A helical minibinder on a DUF7878 domain

The surface this binder covers, on a DUF7878 domain-containing protein from Propionibacterium acidifaciens, combines nonpolar side chains from two helices with loops rich in acidic residues. The binder, a 71-residue miniprotein, meets it with its first and third helices. All structures and outcomes here are computed rather than measured, with effects on binding predicted from modelled interfaces.

Target sequence: MIVEFKFFDLSTTQIPERSEVGYLIGVEASLVISDHGLVILNEPTFPVLELAWSLGHWTASSPLHDFEFESLDYEEIGVVSIKSHNNKWVVSSCFNPTVSSAPYEREVIFTSIANFIGRLYHELKQTESDAATMLESAFKLL

Starting binder sequence: SFRDKFLRSVRVRYLPRISEFDPEAGERLASLIGRLEAARGDPERFARLADEALRLVMEELDRIERERNYN

The predicted pose of the binder on its target:
């Protein structure tokens, strides 16, 4: 993958209650977003379900607007951003403002996102199937 | 707490945007916020109301983005 949304140490122990809002807040992992080894974001205890859910909704929009992650956990908007430049898309983070990905075709970005959502869905399905179903409605899973 | 975090996000971040775009939906969301406040001591009721508020927020944010895209 050219741009990677990798996560580690997926945890569901912080889910405060069995509701959609509870899952969005409580499904956490270490998240690394990189482009050929260039680290764009590296955050422990990141709300990866909320990110995946938000990205799923974004990819379904028409026409596609700029993405800036708005999270229940962060005051900052754009901890993850995907913005258009000359019909290509650049991934960046407000936490690392001097670094961004190379510009990529939309299809490349969508493939990276689909891989992230698919892997997260697969892992959640094992332990928190109700949380995993949130990803079915936000993005078509294989 | 998770309840305080959710309520603050809806009241501060989403209610103003939705109310500006669709005042009727804003009134429904404001009503849900009031009911959420009243339900703080009732986890099951709070969870149901929170999911209802989240769905209203998502529906309206999706409409806002679609309207920008058509105009």

At the outset, binder residues F2, F6, L54 and M58 cover a patch that includes the target's V21, I25, W53 and L72. Around it, the binder's R3, K5, R17 and R55 form salt bridges with the target's E17, D73, E70 and E20, respectively. Each variant makes one swap in the reference, the best design so far, which is initially the starting binder.

With the swap F2V, predicted affinity for the target is maintained. In the binder's first helix, F2 lies against the target's P16, E17, V21, G22 and I25, while the smaller valine reaches only P16 and I25. Contacts appearing elsewhere, including a salt bridge from binder R8 to target E75, may offset the loss. The reference is unchanged.

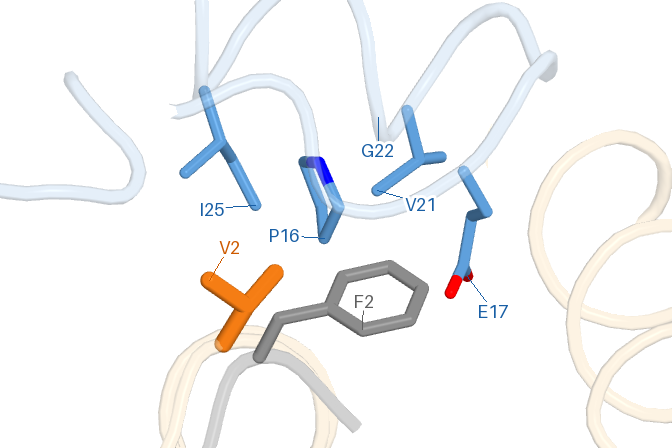
F2V near target P16, E17, V21, G22 and I25, with the old side chain in gray, the new one in orange and target residues in blue. Dashes in these pictures mark polar contacts in a single prediction; the text follows the consensus of the predictions, so the two can differ.

For binding to the target, F2Y is predicted to be highly beneficial. Tyrosine keeps the ring against the target's P16, E17, V21 and I25, though no longer G22. Its hydroxyl may suit this partly polar site, but no new hydrogen bond appears, and the contacts do not explain so large a gain. This variant becomes the reference.

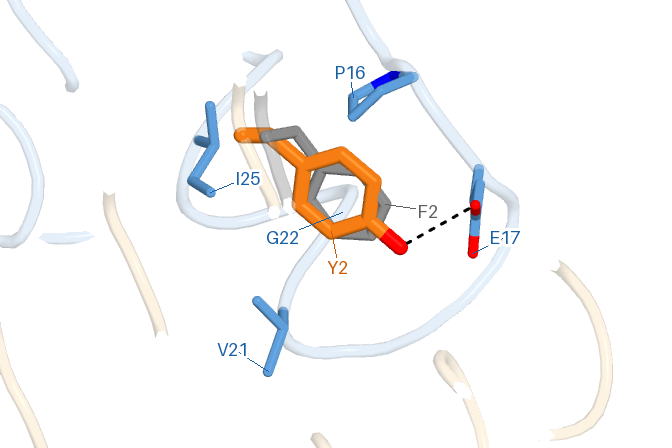
F2Y with target P16, E17, V21, G22 and I25.

Carrying S9I, the binder is expected to bind better than the reference. Serine at this first-helix position only grazes the target's L72, whereas isoleucine rests against it, and the added nonpolar contact is the likely source of the gain. Nearby, binder R13 picks up contact with target I77 and gives up a hydrogen bond to the backbone of E75. The reference now carries both F2Y and S9I.

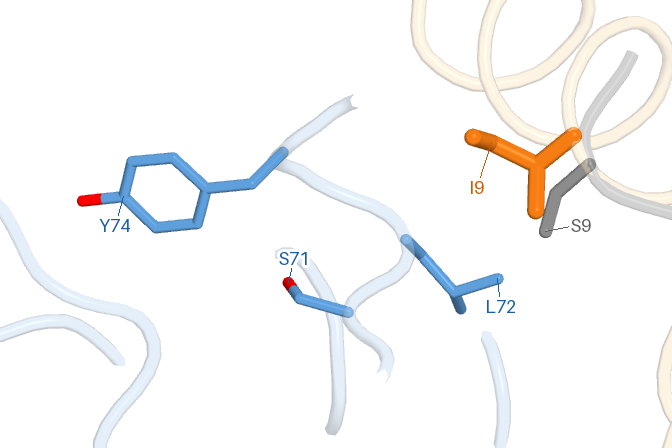
S9I with target S71, L72 and Y74.

R17K is evaluated next, and the prediction for binding is unfavorable. Both side chains form a salt bridge from the first helix to the target's E70, so the contacts alone do not account for the difference. Arginine's longer reach and broad guanidinium group may engage the carboxylate better. R17 stays.

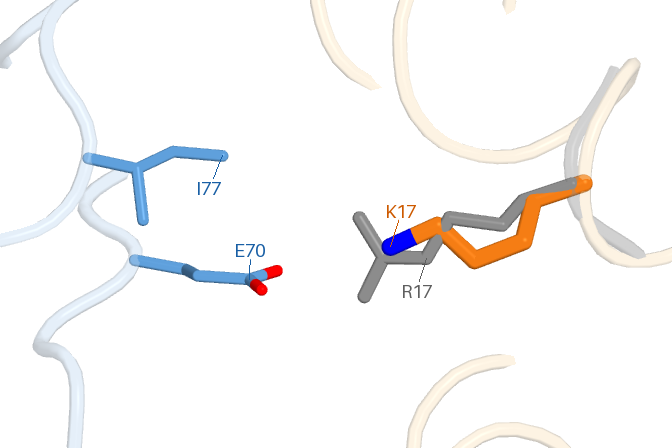
R17K with target E70 and I77.

With Y14R, modelled affinity falls sharply. In the reference, binder Y14 both lies against the target's E70 and hydrogen bonds to it, and arginine replaces this with a salt bridge. Binder R13 also trades its hydrogen bonds to the backbone of target S71 and Y74 for one to E75, and binder D62 loses its hydrogen bond to target H57. A complementary charge apparently cannot make up for the ring and the arrangement around it, and the swap is dropped.

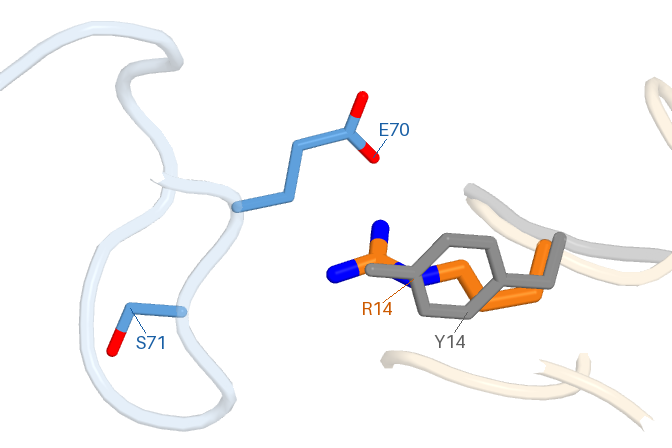
Y14R with target E70 and S71.

For binding, L54F is computed to be neutral. Leucine in the third helix touches the target's V21 and W53, and phenylalanine extends this to L24 and L72. Binder M58, however, loses contact with target H57. The site seems to accept a larger nonpolar group without rewarding it, and the reference keeps L54.

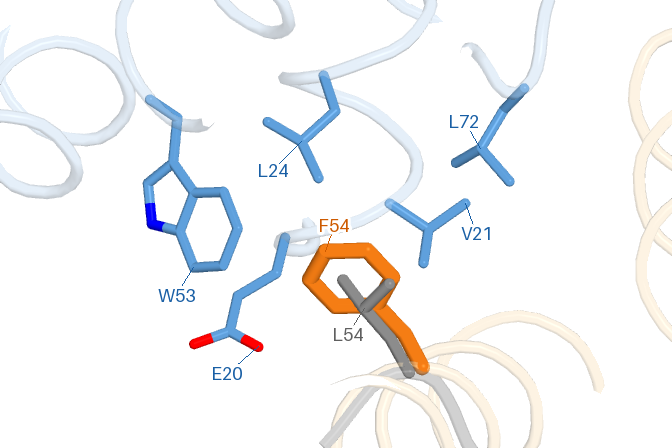
L54F with target E20, V21, L24, W53 and L72.

Carrying R17I, the binder is greatly impaired in predicted binding relative to the reference. Isoleucine is short and uncharged, so it cannot reproduce arginine's salt bridge to the target's E70. The variant cannot be placed reliably on the target, leaving its contacts unknown. Together with the milder loss for lysine, this suggests that the position needs a positive charge, preferably arginine's, which is retained.

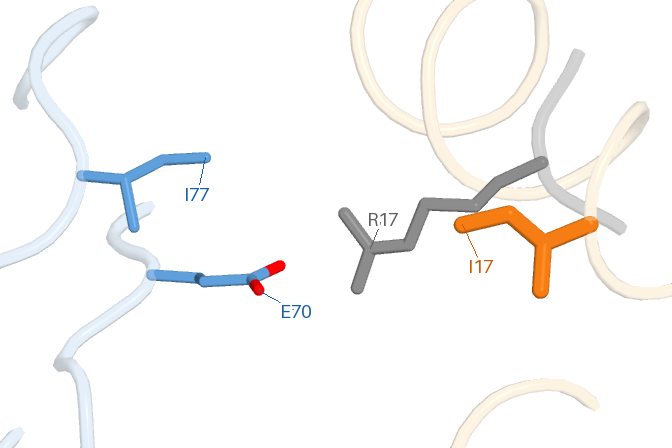
R17I with target E70 and I77.

When R40L is assessed for its effect on binding, the prediction is neutral. The position lies in the binder's second helix, where neither residue makes lasting contact with the target. A hydrogen bond appears between binder Y2 and target E17, but brings no evident benefit. The reference stands.

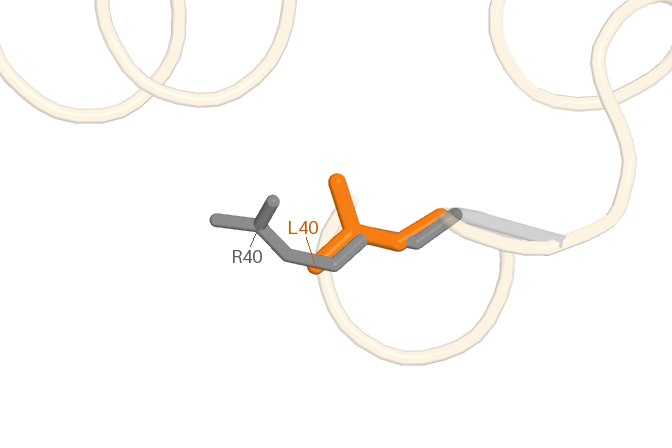
R40L, with no target residue near enough to be drawn.

After S31D, expected affinity holds level. This is another second-helix position, and neither serine nor aspartate engages the target steadily. The added negative charge is presumably too far from the acidic loops to matter, and the swap is not adopted.

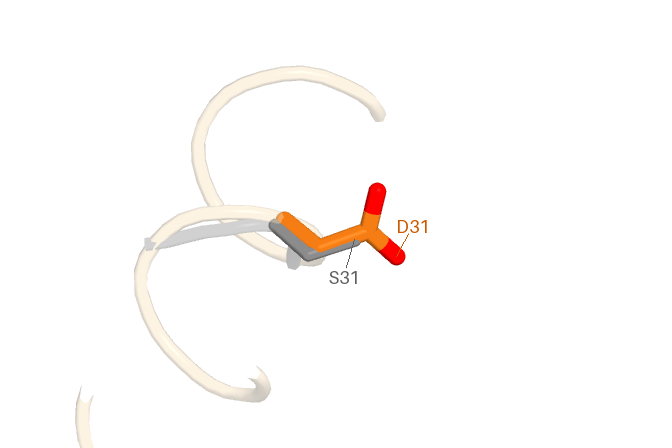
S31D, with no target residue close enough to show.

For binding to the target, E60Q is predicted to make little difference. Although it belongs to the third helix, this residue has no persistent target contact as either glutamate or glutamine. Removing a negative charge here seems to offer nothing, even against an acidic partner, so E60 remains.

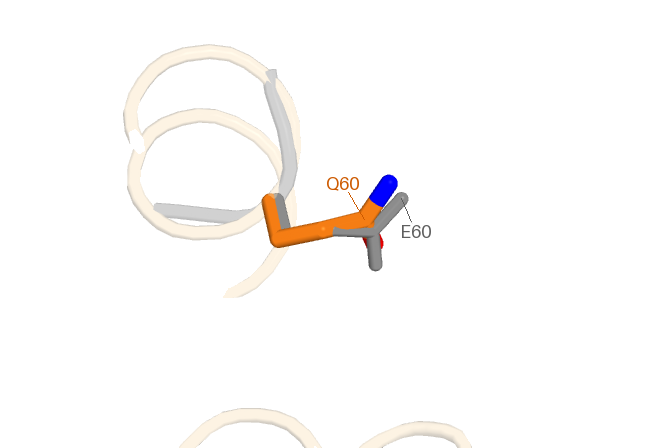
E60Q, with no target residue in drawing range.

Carrying Y2M, the binder is modelled as binding more weakly than the reference. Tyrosine at this stage touches the target's P16, E17 and I25, and methionine keeps P16 and I25 but loses E17. That loss may contribute, although valine also gave up E17 and still matched phenylalanine. The preference therefore looks specific to tyrosine, beyond ring shape or nonpolar bulk alone, and Y2 is kept.

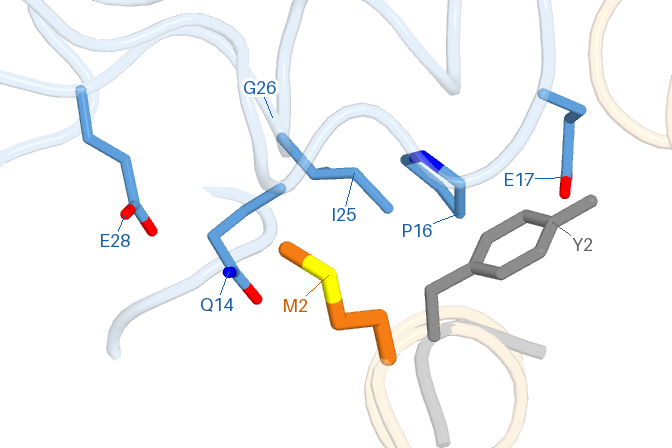
Y2M with target Q14, P16, E17, I25, G26 and E28.

On evaluation, R8K receives a neutral prediction for binding. Arginine and lysine each form a salt bridge from the first helix to the target's E75. In contrast to position 17, this site appears content with either basic side chain. The reference retains R8.

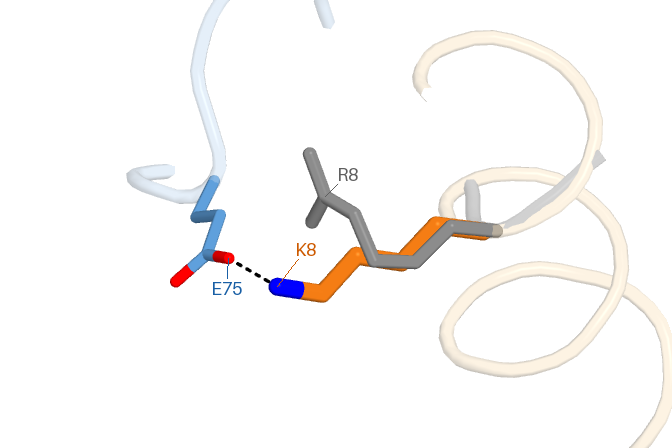
R8K with target E75.

With Y14H, computed affinity is much worse. Histidine only brushes the target's E70, losing the close contact and hydrogen bond that tyrosine provides, while binder R13 gains a hydrogen bond to the backbone of target E75. Since neither a smaller polar ring nor arginine substitutes, the site probably depends on tyrosine's combination of a broad ring and a well-placed hydroxyl. Y14 stays.

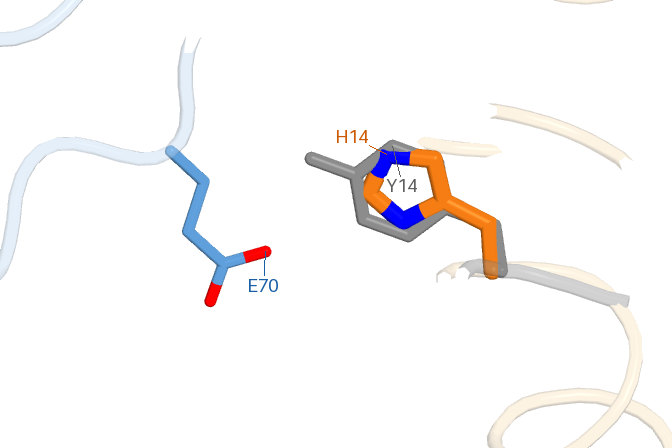
Y14H with target E70.

For binding, F6E is expected to be severely detrimental. Binder F6 sits in the first helix against the target's V21 and L72, and with glutamate the modelling finds no dependable arrangement of the complex. The swap likely both removes nonpolar contact and puts a carboxylate where it would be costly to bury. It is set aside.

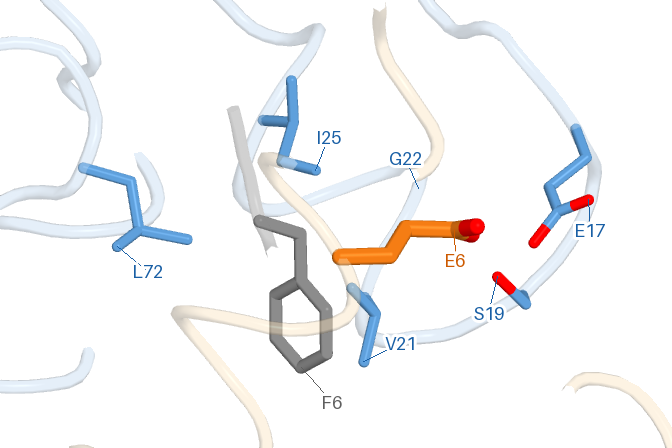
F6E with target E17, S19, V21, G22, I25 and L72.

Carrying R13W, the binder falls far below the reference in predicted binding. From the first helix, R13 hydrogen bonds to the backbone of the target's S71 and Y74 and leans on I77. How the tryptophan variant would sit is uncertain. A rigid indole with a single donor is probably a poor replacement for a flexible side chain able to reach several backbone carbonyls, and R13 is kept.

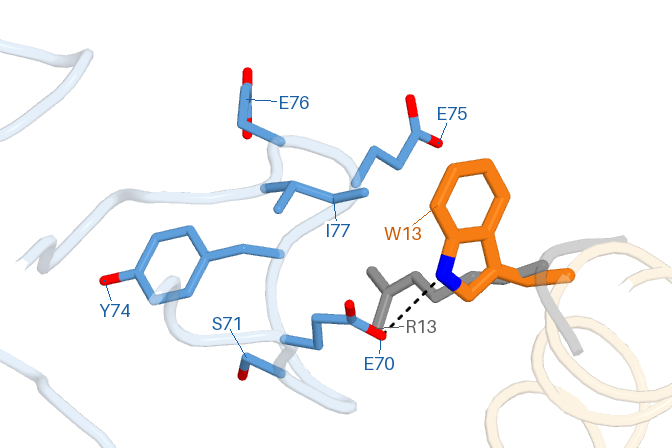
R13W with target E70, S71, Y74, E75, E76 and I77.

D51L is evaluated for binding, and the prediction is strongly unfavorable. In the third helix, D51 touches the target's S19 and E20 and lies close to the like charge of E20, but it also accepts hydrogen bonds from the backbone of E20 and V21. Aspartate is well suited to capping such exposed amides near the start of a helix, which leucine cannot do. The variant yields no trustworthy binding geometry, suggesting that these bonds outweigh any repulsion. D51 remains.

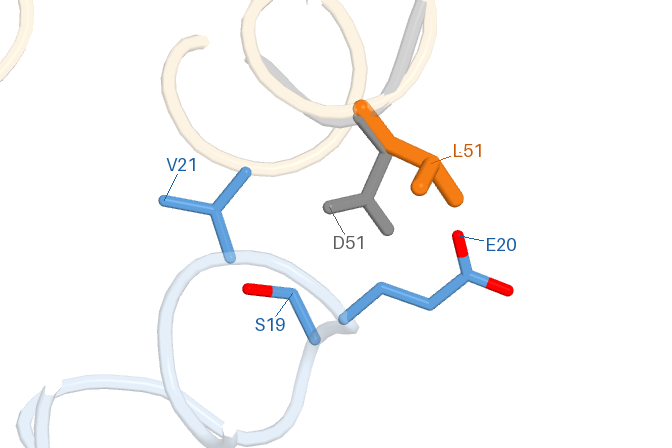
D51L laid onto the reference's pose, with target S19, E20 and V21.

The best design overall carries F2Y and S9I, and is predicted to bind far better than the starting binder, with a confidently modelled interface.

Final binder sequence: SYRDKFLRIVRVRYLPRISEFDPEAGERLASLIGRLEAARGDPERFARLADEALRLVMEELDRIERERNYN

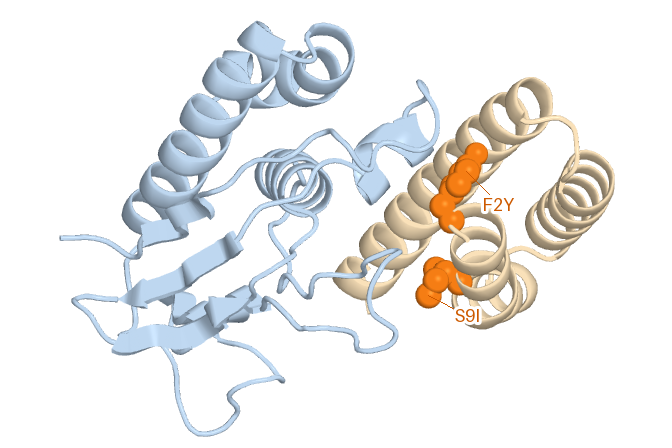
The whole final complex, with the target in pale blue, the binder in pale orange and the side chains that differ from the start as orange spheres.

For this target, the predictions favor nonpolar contact supported by closely fitted polar groups. On the nonpolar side, the binder does best with tyrosine at position 2 beside target P16, E17 and I25, phenylalanine at 6 against V21 and L72, and isoleucine at 9 against L72. Either leucine or phenylalanine serves at 54. On the polar side, the models favor arginine at 13 for the backbone of target S71 and Y74, tyrosine at 14 and arginine at 17 for E70, and aspartate at 51 for the backbone of E20 and V21. Position 8 accepts either arginine or lysine opposite E75, and the swaps tried away from the interface, at 31, 40 and 60, matter little.

The predictions argue against putting an acid at position 6, or hydrophobic side chains in place of the polar ones at 13, 17 and 51. They also caution against designing by charge alone: arginine at 14 forms a salt bridge yet fares much worse than tyrosine, while aspartate at 51 is favored over leucine despite its acidic neighbor.